Edits to a minibinder against a formylmethanofuran dehydrogenase subunit E domain protein

The target is a formylmethanofuran dehydrogenase subunit E domain-containing protein from Gammaproteobacteria.

Target sequence: MNLATENANISIADNGELVSINCSDALTYHTGNAWFGVAIAFRALEVAANAFKNANQTWDRNQLTIVSAHPGPGVKDTIEYITHCISNQRFQLTEECKSSNACNSNMRFAWWISNDTHTAFINLRHNFIPTLFNELLDRLGTIDEKNSDQQDFKKLKQDLANNILQQPLPENFRCDLYRGSIKPEQLLTENLD

Starting binder sequence: MTEEELKEKLRELIKNKDEQEMFRIFKFFYPKDFEMFEKVFKELMKENPEAEKFWLKVHELSV

Folding the sequences together gives this model.
Amino acid sequence: MNLATENANISIADNGELVSINCSDALTYHTGNAWFGVAIAFRALEVAANAFKNANQTWDRNQLTIVSAHPGPGVKDTIEYITHCISNQRFQLTEECKSSNACNSNMRFAWWISNDTHTAFINLRHNFIPTLFNELLDRLGTIDEKNSDQQDFKKLKQDLANNILQQPLPENFRCDLYRGSIKPEQLLTENLD
Amino acid sequence: MTEEELKEKLRELIKNKDEQEMFRIFKFFYPKDFEMFEKVFKELMKENPEAEKFWLKVHELSV
């Protein structure tokens, strides 16, 4: 896999001490091969980092809580590597995601990322994912799978991953920053959709 | 299905090289109980190096 990671960088505080992370670091941390999810999640977290910093709000591992609409292992590992939210028990999937029957086109590329005072709601713009992506995703692993589907999906994911890594963040992501934080106890009982 | 039942199922699929059924099971577990699936598969990779090819393939086809 040859991804254009050179300009995908995040700086984050860890109890006040700055850590710098490149997307290639997250790819290396991920022990599987879900590189598409790593690339998308990395850029989404970059959007969040920019939103908090531009609003002069704290962007520190020790304050972050994340709700994800995306169950992917690459997304999960990227979130953990950058924010430590999973190991700190500050991470949850949405209820819709937890009740899903399968990895299919119903998955959302959307995240709520909170510090103590604000939440960044980030989602991939709907026009980034072409119809063919969803058709391939839904056919893979089923009786309807065609001989070329696996290679076509891999090629399409490669192209999309490089686009997300190279194109300006606002072209591909929406971000709404608002006052209010998600608290860990809310994640355990009643949460955002 | 129990962790032990999943392990035996996956071991059989790896032995038979049944990639389609393997990916179908992956899609089923992916949103619900991926941690158990991941744990079991990593144990199988220790038993059989060939299992790593299936692990990487399944992940490569994921999102």

All structures and outcomes here are computed predictions, and none comes from an experiment.

1. Edit: Q20->F. Predicted binding: greatly improved relative to the starting design. In binder helix 2, Q20 hydrogen-bonds to the backbone of target T142, whereas F20 lies against target loop residues G141 and T142. Glycine leaves the backbone exposed, which may favor nonpolar packing here. Other contacts shift too: binder F26 and F34 reach target P73 and K76, respectively, and binder K32 bonds to the backbone of target K98, while binder K27 loses hydrogen bonds to target C103 and L137. F20 carries forward.

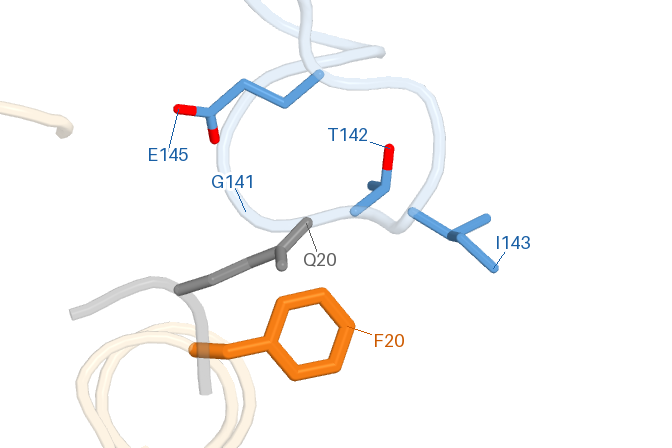
Q20->F beside target G141, T142, I143 and E145, with the old side chain gray, the new one orange and target residues blue. Only one of the repeated predictions is pictured each time, with dashes for its possible hydrogen bonds; the text counts only contacts that most of the models share.

2. Summed up in a word, the prediction for K27->W, Y30->M and L61->S is worse, and by a wide margin. In the best design so far, binder K27 and Y30 in helix 2 touch target C103 and P73, and binder L61 in helix 4 rests on target Q150. The mutant cannot be placed reliably on the target. Disturbing packing on two helices at once may be the cause, but no single edit can be blamed. All three are dropped.

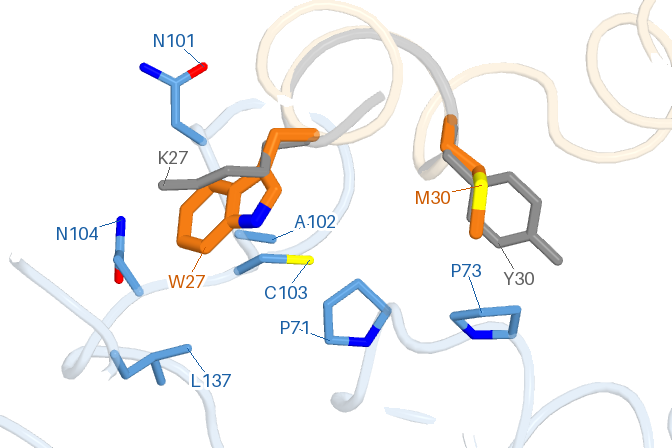
K27->W and Y30->M, overlaid on the earlier design's pose, near target P71, P73, C103 and L137.

3. The predicted affinity with F29->Y about equals that of the best design so far. This helix 2 position makes no lasting contact with the target as either residue, so the added hydroxyl presumably has nothing to contribute. The binder keeps F29.

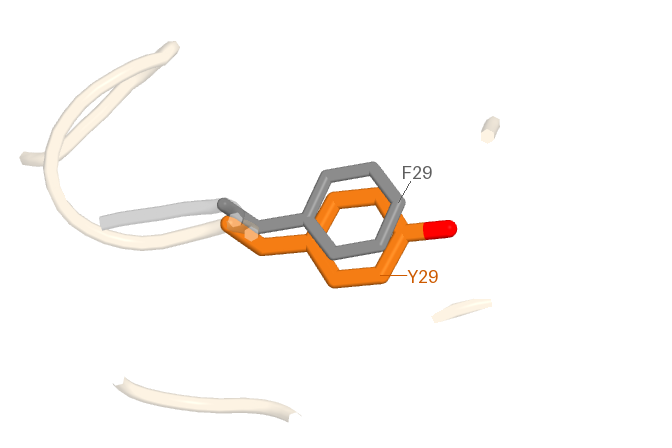
F29->Y, with no target residue near enough to draw.

4. Following E38->F and L56->R, the binder is predicted to bind far more weakly. Binder E38 in helix 3 forms a salt bridge with target K76, though it also sits near the like-charged target D77. Binder L56 in helix 4 lies against target G32 and N33. Phenylalanine cannot keep the salt bridge, and arginine may fit the loop poorly, but the mutant has no dependable pose to test either idea. Neither edit is kept.

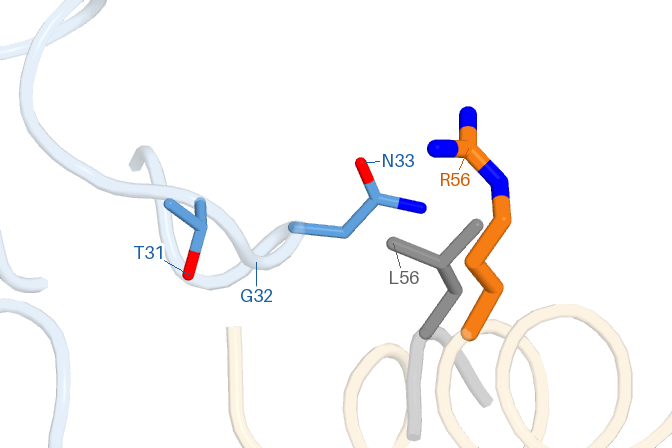
L56->R, overlaid on the earlier design's pose, beside target T31, G32 and N33.

5. Following F23->G, the modelled complex is less stable. Binder F23 in helix 2 covers target L140 and G141, and glycine holds no steady contact there. New hydrogen bonds from binder K27 to the target L137 backbone and from binder E60 to target N33 apparently do not repay the lost hydrophobic packing. Glycine may also loosen the helix. F23 stays.

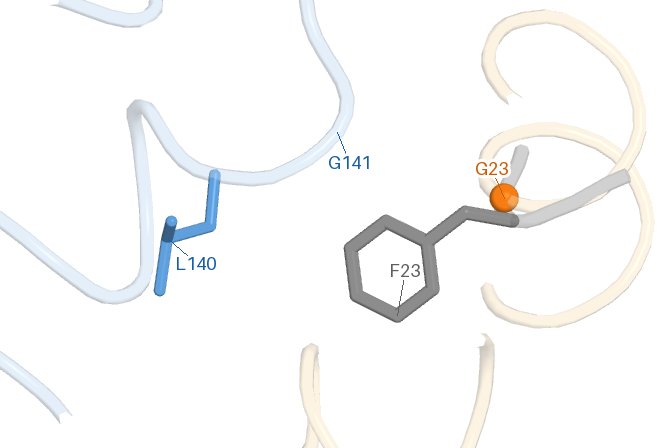
F23->G beside target L140 and G141.

6. After Y30->W and L56->K, the binder is expected to bind tighter than the best design so far. Binder Y30 touches only target P73. W30 keeps that contact, reaches target K76 and hydrogen-bonds to the backbone of target P71. An indole offers both a broad face for proline packing and an NH donor, which plausibly suits this site. Binder K56 retains target N33 but loses G32, while binder F34 and E60 gain packing on target L93 and N33, respectively. The contacts point toward W30, although the pair does not isolate it. Both edits carry forward.

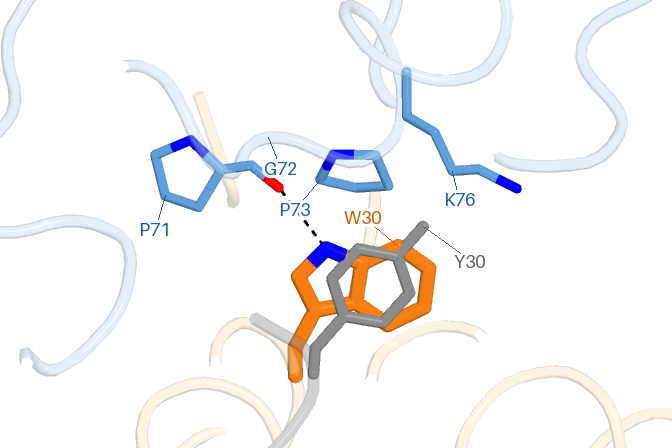
Y30->W beside target P71, G72, P73 and K76.

7. Edit: S62->W. Predicted binding: weakened relative to the best design so far. Binder S62, in the C-terminal loop, makes a backbone hydrogen bond to target K157. W62 preserves it and adds packing against target P71, G72, P73 and C103. These contacts do not explain the decline, and they show that touching more of the target need not improve the prediction. The edit is not adopted here.

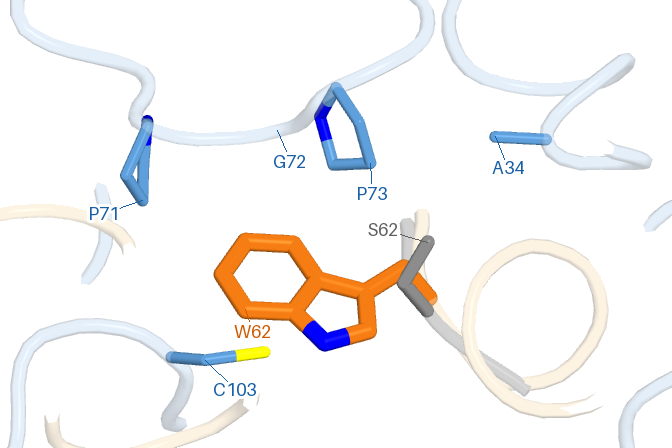
S62->W among target A34, P71, G72, P73 and C103.

8. In short, the prediction for L61->M is much worse. Binder L61 rests on target Q150, while M61 lies against target L140 and G141 instead. Binder F20 gains target I143, but binder F34 loses target L93 and binder H59 loses target H30. Branched leucine may seat helix 4 against the target helix better than flexible methionine does. L61 stays.

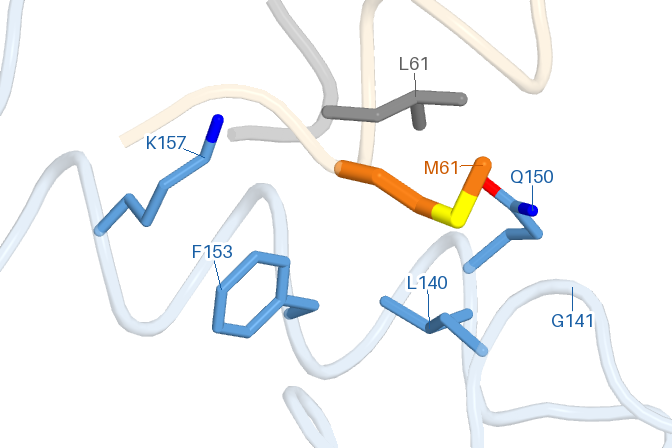
L61->M near target L140, G141, Q150, F153 and K157.

9. The computed affinity with W55->Y falls far behind that of the best design so far. Binder W55 in helix 4 hydrogen-bonds to target T31, whereas Y55 only leans on target G32. Both side chains can donate a hydrogen bond, but tyrosine places its donor differently, which probably costs the link to this loop. W55 stays.

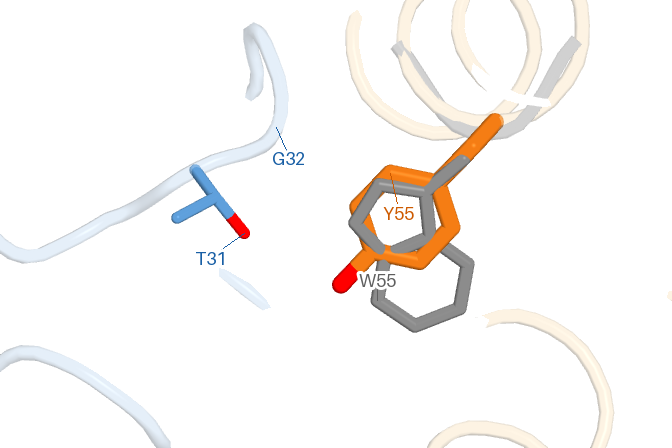
W55->Y beside target T31 and G32.

10. Following E60->Y, the binder is predicted to hold the target much more weakly. Binder E60 in helix 4 touches target N33, forms a salt bridge with target K154 and makes a backbone hydrogen bond to target K157. Y60 keeps that last bond, lies against K154 and bonds to the backbone of target Q150. However, the charge pair and the N33 contact disappear, and binder H59 loses target A34. A carboxylate seems the better match for this lysine-bearing target helix. E60 stays.

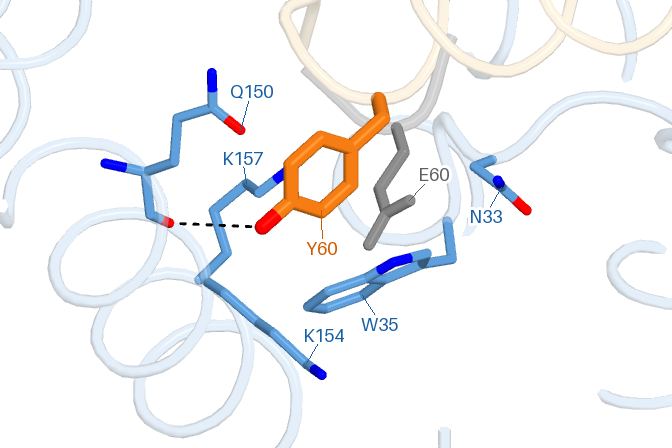
E60->Y near target N33, W35, Q150, K154 and K157.

11. Following P31->W, the computed complex is far less stable. Binder P31 in helix 2 touches target A102, while the bulkier W31 reaches target P71, E95 and M107. Some contacts appear elsewhere, but binder W30 loses its hydrogen bond to target P71, and binder K27 loses its hold on target A102 and C103. The large ring may displace its neighbors, or proline's rigid backbone may be needed to position them. P31 stays.

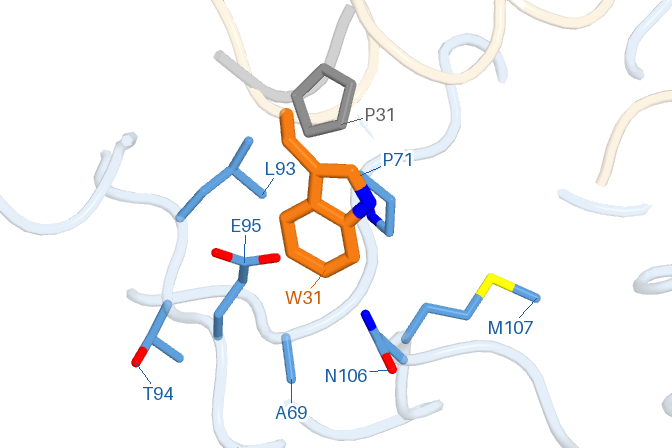
P31->W near target P71, L93, E95 and M107.

12. After W55->Y, L61->M and S62->W, the binder is expected to bind much more loosely. Binder Y55 again trades the hydrogen bond to target T31 for contact with G32. Binder M61 touches target L140 as well as Q150, and binder W62 covers target P71, G72, P73 and C103. Binder K27 gains hydrogen bonds, but binder F26, W30 and F34 lose target P73, K76 and F91, respectively. Each edit is unfavorable alone, and combining them brings no rescue. The mutant is set aside.

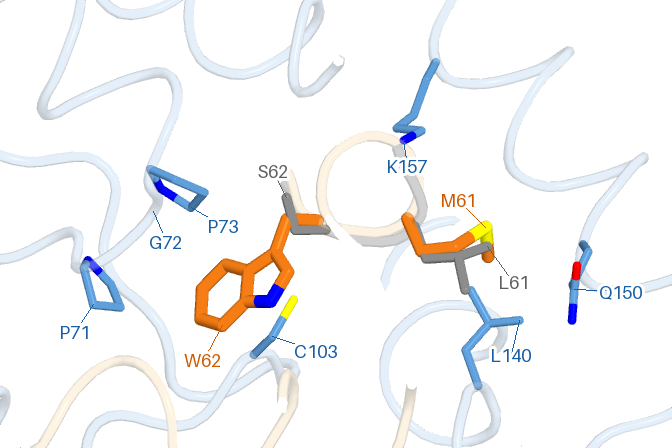
S62->W and L61->M near target P71, P73, C103, L140, Q150 and K157.

13. Edit: F23->I. Predicted binding: sharply weakened relative to the best design so far. Binder F23 lies over target L140 and G141, whereas the mutant finds no trustworthy binding arrangement. Together with the glycine result, this suggests that the loop needs the reach or flat face of the ring, and that hydrophobicity alone is not enough. F23 stays.

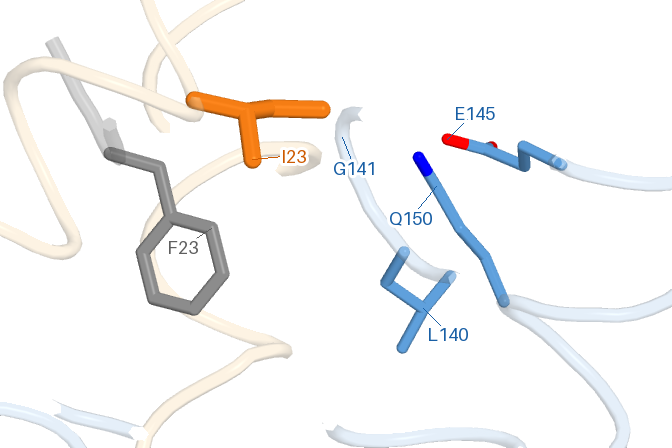
F23->I near target L140, G141, E145 and Q150.

14. In a word, the prediction for F20->K, K56->L and S62->W is better. Binder K20 keeps the contact with target G141, perhaps through its aliphatic stem, but gives up T142. The restored binder L56 regains target G32, and both it and binder E60 add backbone hydrogen bonds to target N33. Binder W62 keeps the backbone bond to target K157, lies against target P71, P73 and C103, and now also hydrogen-bonds to the C103 backbone. That bond is absent from the earlier W62 mutants, so the value of this tryptophan may depend on its surroundings. No edit can take sole credit, and all three carry forward.

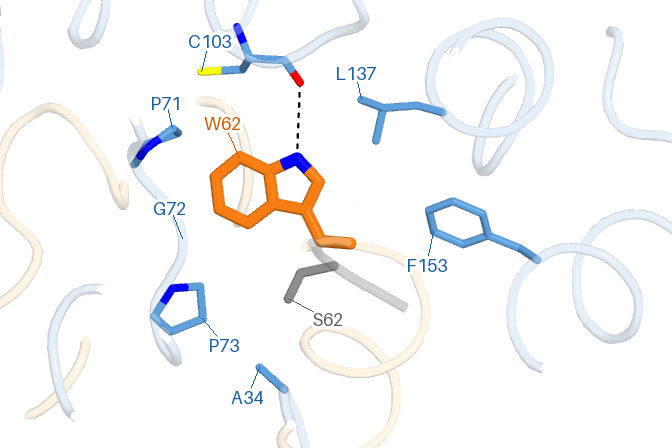
S62->W among target A34, P71, P73, C103, L137 and F153.

15. The predicted affinity with L56->N and H59->L trails that of the best design so far by a long way. Binder L56 touches target G32 and N33 and makes a backbone bond to N33. Binder H59, a turn further along helix 4, contacts target G32, N33, A34 and P73. The mutant yields no reliable placement. Both edits alter the surface facing the same target loop and may spoil the fit, but their effects cannot be separated. Neither is kept.

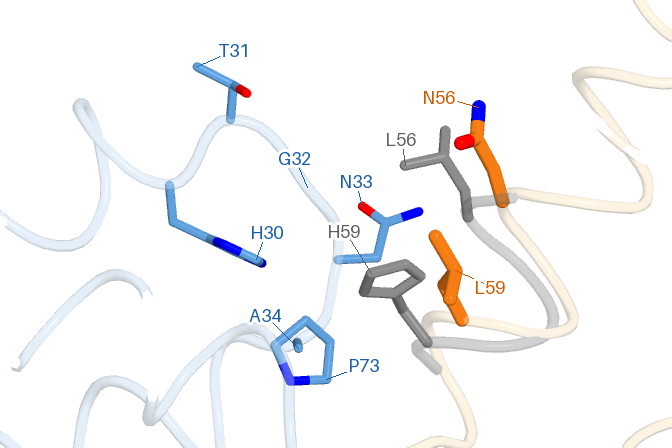
H59->L and L56->N, overlaid on the earlier design's pose, near target G32, N33, A34 and P73.

The best design overall is mutant 14, which differs from the start by Q20->K, Y30->W and S62->W. It is predicted to bind far better than the starting binder, and its interface is modelled with confidence.

Final binder sequence: MTEEELKEKLRELIKNKDEKEMFRIFKFFWPKDFEMFEKVFKELMKENPEAEKFWLKVHELWV

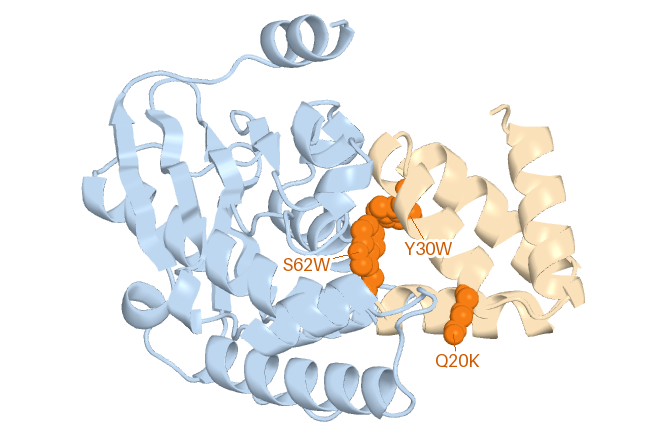
The whole final complex, with the target pale blue, the binder pale orange and the side chains that differ from the start as orange spheres.

The predictions favor aromatic side chains around target P71 and P73, supplied by binder F26, W30 and W62. Both tryptophans also hydrogen-bond to the target backbone, though each is favored only as part of a combined edit, and W62 alone is a setback. The target loop at L140 and G141 favors phenylalanine at binder position 23 and, apparently, a side chain at 20 that can pack against G141. Binder F34 covers target I86, F91 and L93, but is untested.

Along binder helix 4, the predictions favor tryptophan at 55, glutamate at 60 opposite target K154, and leucine at 61 against target Q150. Support for binder L56 and H59 at the target's N33 loop, and for binder E38 opposite target K76, is less direct because it comes from combined edits. The changes to avoid are removing the ring at binder position 23, replacing the proline at 31 with a bulky ring, giving up the charge at 60, and the seemingly mild swaps to tyrosine at 55 and methionine at 61.